# A nanobody against a protein tyrosine phosphatase

Target protein tyrosine phosphatase: MKRICFVCLGNICRSPMAEFVMKKLDTKHQLEVESRATSNWEHGNPIHKGTRAIFDKYAIPYDSKKRSQMITTKDLEDFDVIIGMDEQNVRDLLDLSAGHFDDKIALFREGGVPDPWYTGDFEETYTLVKTGCLDWLNKLGS

Starting nanobody: DVQLQESGGGLVQAGGSLRLSCAASGSISSIIVYGWWRQAPGKEREFVARIFFSGSTLLADSVKGRFTISIDSAENTLALQMNRLKPEDTAVYYCFALKYLFYWGQGTQVTVSS

Modelled complex:
Amino acid sequence: MKRICFVCLGNICRSPMAEFVMKKLDTKHQLEVESRATSNWEHGNPIHKGTRAIFDKYAIPYDSKKRSQMITTKDLEDFDVIIGMDEQNVRDLLDLSAGHFDDKIALFREGGVPDPWYTGDFEETYTLVKTGCLDWLNKLGS
Amino acid sequence: DVQLQESGGGLVQAGGSLRLSCAASGSISSIIVYGWWRQAPGKEREFVARIFFSGSTLLADSVKGRFTISIDSAENTLALQMNRLKPEDTAVYYCFALKYLFYWGQGTQVTVSS
Repeated sequence: MKRICFVCLGNICRSPMAEFVMKKLDTKHQLEVESRATSNWEHGNPIHKGTRAIFDKYAIPYDSKKRSQMITTKDLEDFDVIIGMDEQNVRDLLDLSAGHFDDKIALFREGGVPDPWYTGDFEETYTLVKTGCLDWLNKLGS
Repeated sequence: DVQLQESGGGLVQAGGSLRLSCAASGSISSIIVYGWWRQAPGKEREFVARIFFSGSTLLADSVKGRFTISIDSAENTLALQMNRLKPEDTAVYYCFALKYLFYWGQGTQVTVSS
């Protein structure tokens, strides 16, 4: 079973969306899916209301007790694949890795996923996240 | 997708120099970072160096001060200048590129004789 971790700046918008969308898409339960932040700005905060609205609208089960937590060096060691939601997330992950775990780090999709905390467009985020999770599920299942 | 081809490996005496090259082709316009890993016989792969497209670099402690990584964006080539080579640098050297996935070259052998 592969252990994957989605990572964004705050772990309240994009990476929790990817986590629970992927869990829904993974109908054979082949993956262990989690998410983390590159910063402690939202540490301990719940999933953003905009992301929760997407989960409700599209009937995506999620853990309402999930809270933002920052990725650690131990996480880089323990996960098989660590996926940054945008290029800056990938740069921050590579910095934390200091080369040691670089080969586990990936970008979610070409061009990344814009941060809806700034754009306000959670529907577009969902479209990109769903498409990207389907692509990742195919890559990881092969 | 991305194809990577290393060249420049070979046999060199301790204290000598080699320059490795890695030619990148395919869909390369959005590559975030290039780099080098190496694997000595009977050992785990280890990080050697990486360079962001912006020019920011990181080198492993074991090669810092001896190796230099650079990129020619016009020629889409990555280079690793290896100076003051030691027998411990003997390994297969792999070029890598990160776009949204890691892409690897096939490797080039570097052998440093004492």

All structures and binding outcomes here are computational predictions for the interface, not measurements.

## The CDR loops and the surface around target Leu107

The first variant puts asparagine in place of the binder's Leu98, tryptophan in place of Tyr100 and arginine in place of Leu101. Predicted affinity worsens, so the starting nanobody remains the working design. In CDR3, Asn98 gains a hydrogen bond to the backbone of target Ile105, but Trp100 loses the backbone bond to target Leu107. Arg101 leaves target Trp136 and Lys139, and binder Lys99 loses its salt bridge to target Glu110. These losses probably outweigh the gains.

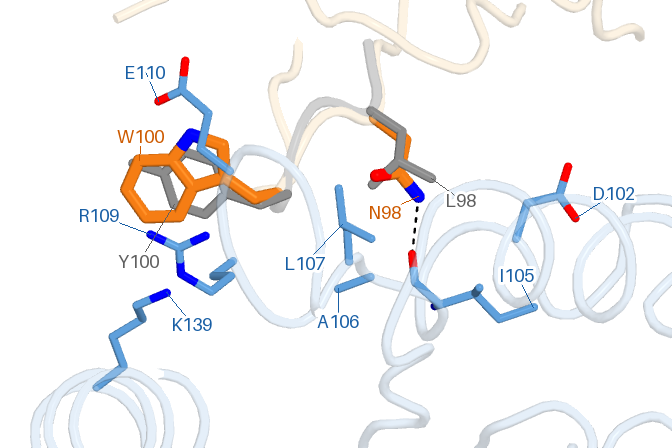
Tryptophan in place of Tyr100 and asparagine in place of Leu98 (old side chains gray, new orange), with target Ile105, Leu107 and Glu110 in blue. Dashes in these pictures mark polar contacts in a single prediction; the text counts only contacts that most of the models share.

Histidine in place of Phe52, with aspartate in place of Leu98, seems to hurt predicted binding badly. Phe52 in CDR2 ordinarily rests on target Arg91 and Leu94, while Leu98 grazes target Val90, Leu94, Ile105 and Ala106. The variant cannot be placed reliably, but a charge beside that nonpolar patch is plausibly costly.

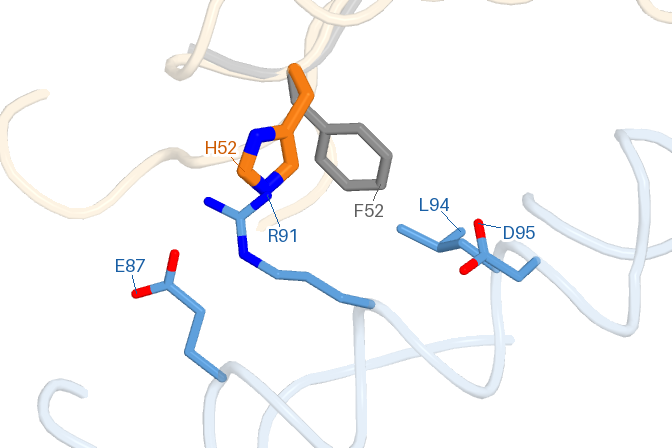
Histidine in place of Phe52, overlaid on the working design's pose near target Arg91 and Leu94.

Against the target, the variant with asparagine in place of Ile32 and leucine in place of Tyr100 is predicted to perform worse than the working design. Leu100 keeps the backbone bond to target Leu107. In CDR1, Asn32 hydrogen-bonds to target Glu87 but gives up isoleucine's packing against Glu87, Val90 and Leu107, possibly a poor exchange.

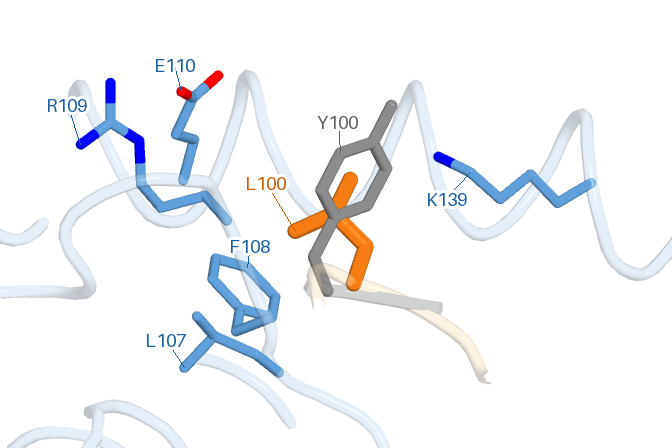
Leucine in place of Tyr100, beside target Leu107 and Arg109.

Given valine in place of both Ile32 and Leu98, the next variant is expected to bind far less well than the working design. No dependable binding arrangement emerges. Both side chains stay hydrophobic but shorten, so they may fail to reach the surface around target Val90.

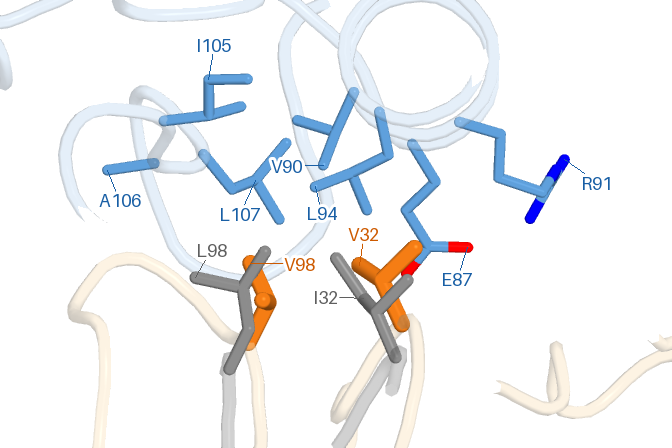
Valine in place of Ile32 and Leu98, near target Val90, Leu94 and Leu107.

## CDR3 and the target's acidic residues

Next come tyrosine in place of Ser30, phenylalanine in place of Leu98 and histidine in place of Phe102. Predicted affinity drops sharply. In the working design, Ser30 hydrogen-bonds to target Glu110, and Phe102 lies against target Asp102 and Asp103. The larger residues at 30 and 98 might crowd the interface, but the modelled complex is too uncertain to tell.

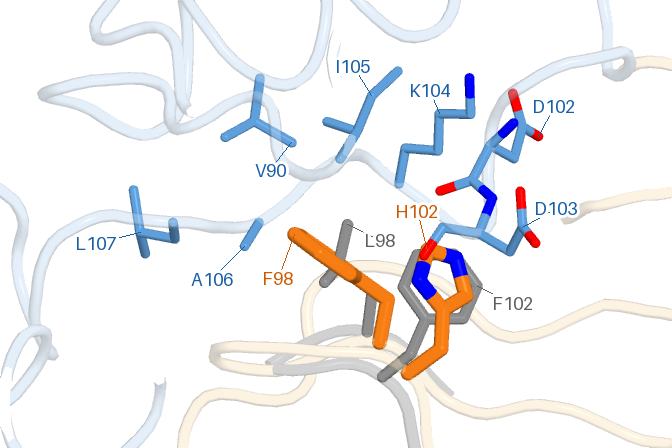
Phenylalanine in place of Leu98 and histidine in place of Phe102, near target Asp102, Asp103 and Ile105.

Histidine in place of Tyr100, with leucine in place of Phe102, seems to help predicted binding greatly. His100 retains the backbone bond and packing with target Leu107 and adds contact with target Glu110. Leu102 touches only target Asp103, while binder Leu98 settles against target Leu94. Smaller side chains may let CDR3 sit more snugly, though neither substitution can be credited alone. Both enter the working design.

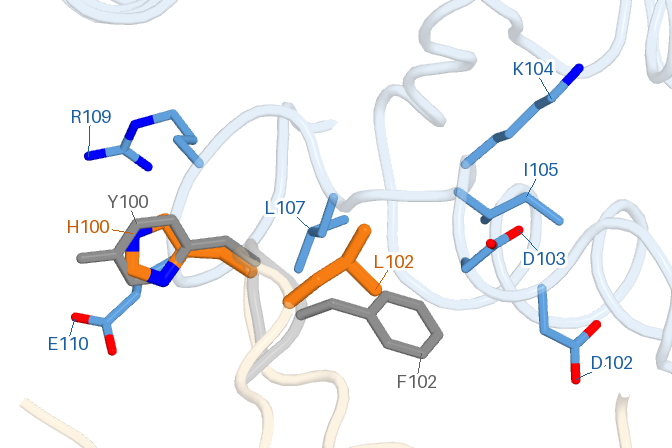
Histidine in place of Tyr100 and leucine in place of Phe102, with target Asp103, Leu107 and Glu110.

## CDR1, CDR2 and the helix bearing target Leu94

With alanine in place of Val33, leucine in place of Phe52 and asparagine in place of Phe53, the binder is predicted to outperform the working design. Position 33 only brushes target Leu94, before and after, and Leu52 makes less contact than the ring it replaces. Asn53, however, hydrogen-bonds to target Glu87, whereas Phe53 has no lasting partner. That bond may explain the gain, and all three substitutions carry forward.

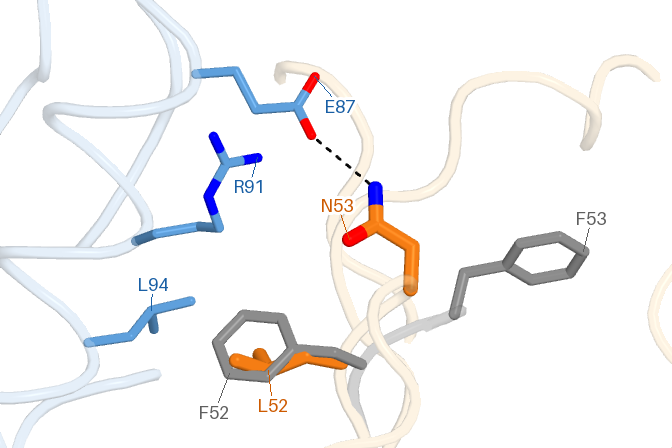
Leucine in place of Phe52 and asparagine in place of Phe53, facing target Glu87, Arg91 and Leu94.

Given threonine in place of Ile32 and phenylalanine in place of Leu58, binding is expected to fall far short of the working design's. Phe58 meets target Ala98 just as leucine does. Thr32 merely skims the helix and no longer reaches target Leu107, while binder His100 loses a hydrogen bond to target Glu110. Looser packing at 32 is a likely contributor.

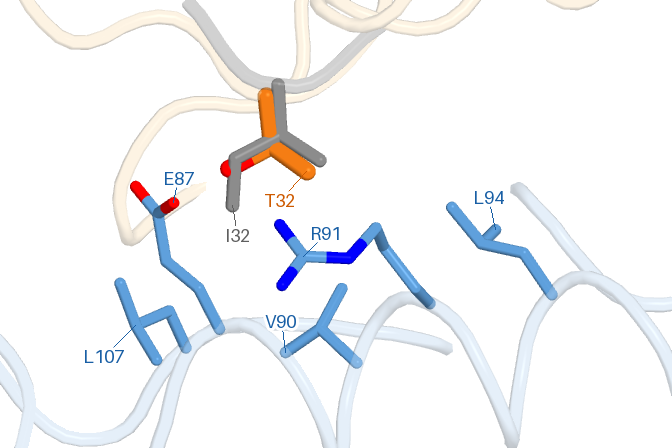
Threonine in place of Ile32, near target Glu87, Val90 and Leu107.

Another variant has methionine in place of Ile32 and tyrosine in place of Arg50. Computed affinity is much worse, and the binder finds no convincing position. Arg50 normally lies against target Leu94, hydrogen-bonds to its backbone and forms a salt bridge with target Asp102. Neutral tyrosine cannot supply that charge pairing, and methionine may also fit less well than isoleucine.

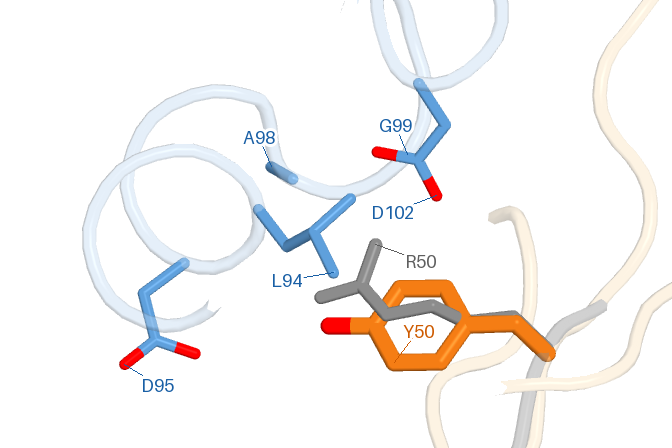
Tyrosine in place of Arg50, superimposed on the working design's pose beside target Leu94 and Asp102.

Combining leucine in place of Ile32, isoleucine in place of Arg50 and tyrosine in place of Leu58 appears to damage predicted binding severely. The new contacts cannot be read with confidence. Isoleucine cannot form arginine's salt bridge, although disturbed packing at target Val90 or Ala98 could matter too.

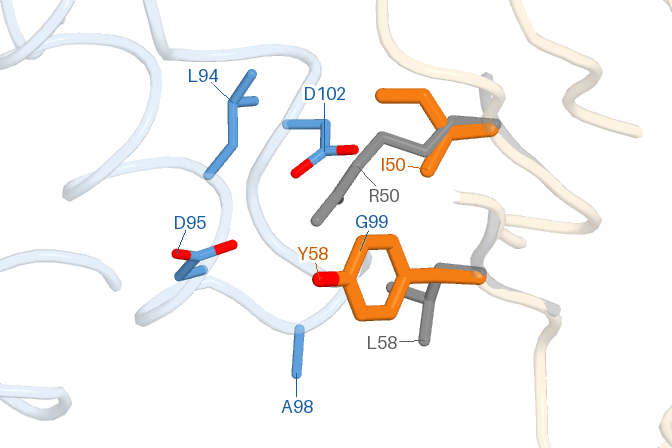
Isoleucine in place of Arg50 and tyrosine in place of Leu58, overlaid on the working design's pose near target Leu94, Ala98 and Asp102.

## The target's exposed backbone and nearby aspartates

The variant with glutamine in place of His100 and methionine in place of Leu102 is modelled as binding better than the working design. Gln100 gives up histidine's contacts with target Glu110 but keeps the backbone pairing and adds hydrogen bonds to the backbone of target Leu107 and Phe108. Its amide, both donor and acceptor, suits that role. Flexible Met102 spans target Asp102 and Asp103. Elsewhere, binder Arg50 gains a salt bridge to target Asp95 and binder Asn53 bonds to target Arg91, while binder Trp104 leaves target Asp103. The working design takes both substitutions.

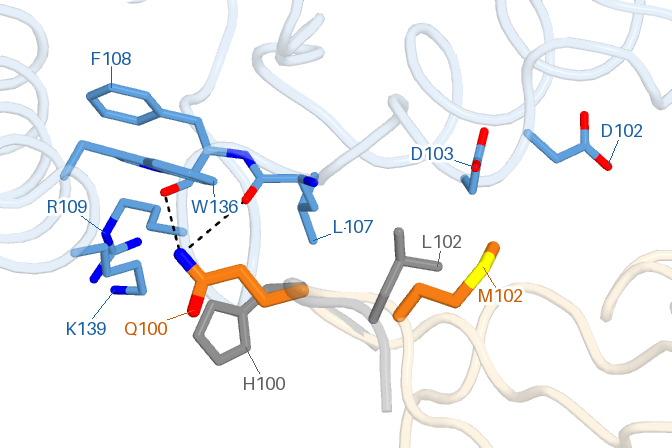
Glutamine in place of His100 and methionine in place of Leu102, with target Asp102, Asp103, Leu107 and Phe108.

Given serine in place of Arg50, tyrosine in place of Asn53 and leucine in place of Lys99, the variant is expected to trail the working design by a wide margin. Its placement is unresolved. It lacks the positive charges that pair with target Asp95, Asp102 and Glu110, and the amide that bonds to target Arg91, so lost polar contacts are a likely cause.

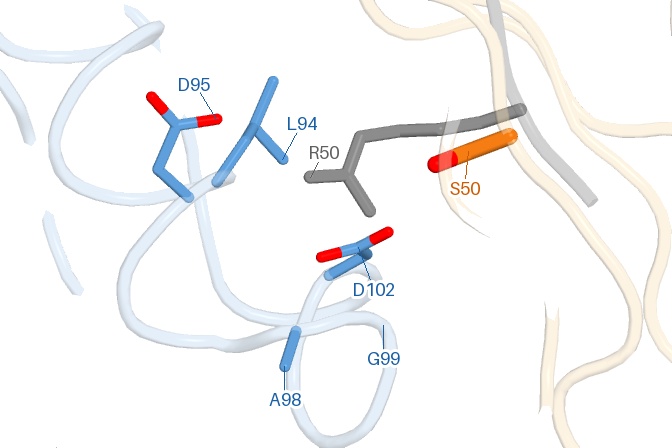
Serine in place of Arg50, near target Asp95 and Asp102.

Now consider glycine in place of Leu52, isoleucine in place of Phe96 and glutamate in place of Leu98. Predicted affinity falls steeply, with no trustworthy complex to inspect. In the working design, Leu52 now rests on target Arg91, Phe96 grazes target Asp102, and Leu98 contacts target Leu94. Removing a packing side chain and setting a charge against a leucine could both contribute.

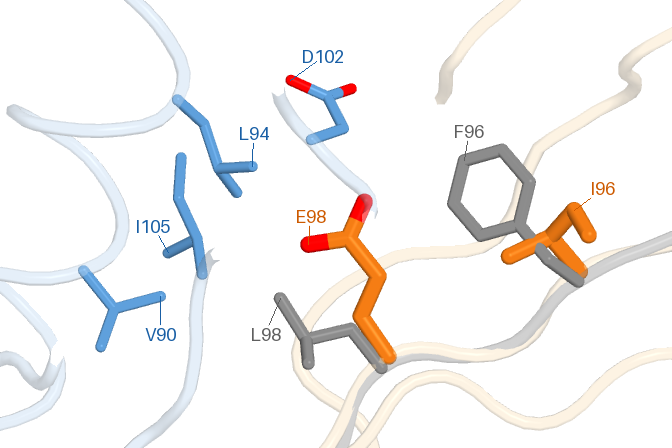
Glutamate in place of Leu98 and isoleucine in place of Phe96, superimposed on the working design's pose near target Leu94 and Asp102.

Glycine in place of both Ser30 and Gln100 seems to weaken predicted binding. Position 30 has no persistent contact in either design. Gly100 preserves the backbone pairing with target Leu107 but loses glutamine's packing and additional hydrogen bonds, and binder Lys99 loses its salt bridge. This suggests that the side chain at 100 adds something beyond the backbone pairing.

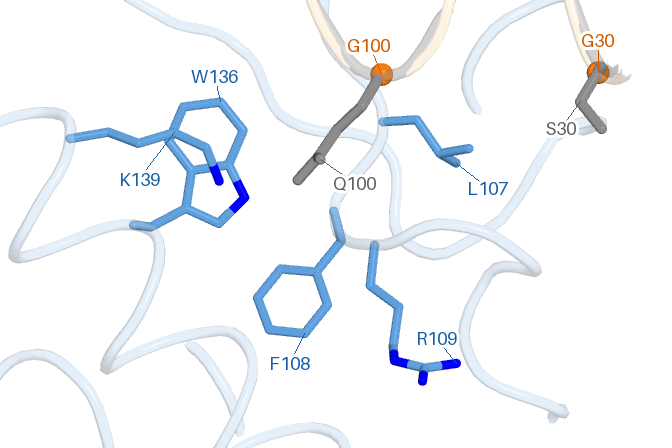
Glycine in place of Gln100 and Ser30, with target Leu107, Phe108 and Arg109.

Against the target, a variant with glutamate in place of Gln100, tyrosine in place of Leu101 and arginine in place of Met102 is predicted to perform far worse than the working design. Tyr101 still meets target Trp136 and Lys139, and Arg102 trades packing for bonds to the backbone of target Asp102 and Ile105. Glu100 loses glutamine's extra hydrogen bonds and sits near target Glu110, where repulsion is likely. Binder Arg50 also loses its bridge to target Asp95, and binder Leu98 its packing against target Leu94.

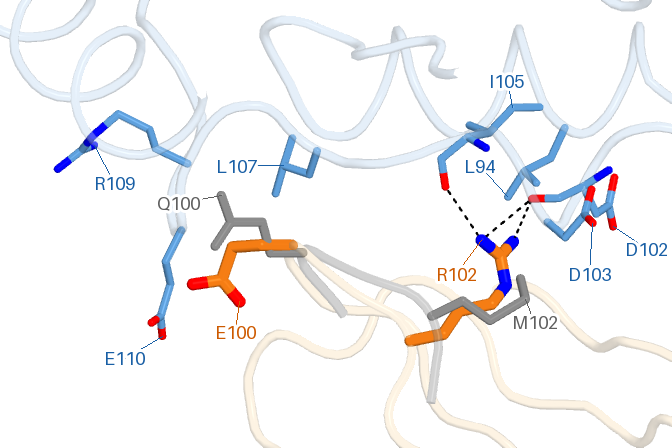
Glutamate in place of Gln100 and arginine in place of Met102, near target Asp102, Ile105, Leu107 and Glu110.

Given aspartate in place of Arg50 and leucine in place of Phe96, binding is expected to be much weaker than the working design's. Asp50 replaces arginine's salt bridges with a like charge near target Asp102, probably the main penalty. Leu96 also loses phenylalanine's light touch on that residue, and binder Met102 slips off target Asp103.

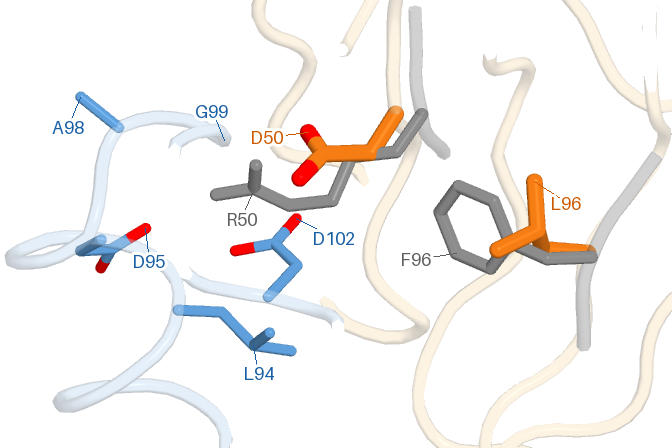
Aspartate in place of Arg50 and leucine in place of Phe96, beside target Leu94, Asp95 and Asp102.

## The whole interface

The best design carries Ala33, Leu52, Asn53, Gln100 and Met102. It is predicted to bind far better than the starting nanobody, and its interface is modelled with confidence.

Final nanobody: DVQLQESGGGLVQAGGSLRLSCAASGSISSIIAYGWWRQAPGKEREFVARILNSGSTLLADSVKGRFTISIDSAENTLALQMNRLKPEDTAVYYCFALKQLMYWGQGTQVTVSS

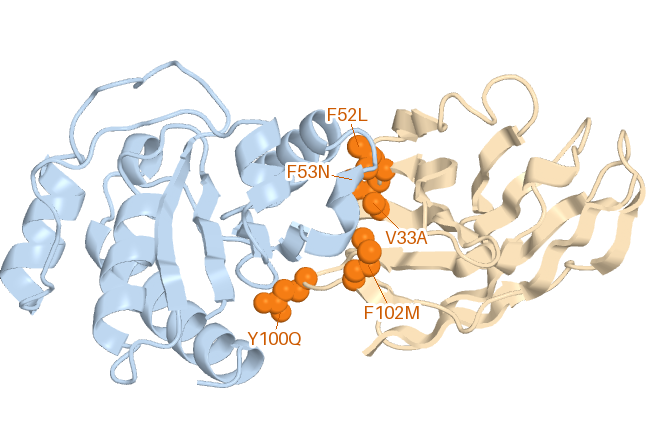
The final complex, with the target pale blue, the binder pale orange and side chains that differ from the start as orange spheres.

The predictions favor positive charges facing the target's acidic residues: Arg50 for target Asp95 and Asp102, and Lys99 for target Glu110. They also favor neutral amides, with Gln100 along the backbone of target Leu107 and Phe108, and Asn53 beside target Arg91. Nonpolar side chains complete the fit: Ile32 on target Val90 and Leu107, Leu98 on target Leu94, Leu101 on target Trp136 and Lys139, and Met102 across target Asp102 and Asp103.

The predictions argue against acidic residues at binder positions 50, 98 and 100, and against glycine at 100. Every variant that replaces Ile32, Arg50 or Leu98 fares worse, even with similar hydrophobic residues at 32 or 98, so shape appears to matter as well as chemistry. Because the substitutions always come in groups, each of these preferences remains an inference.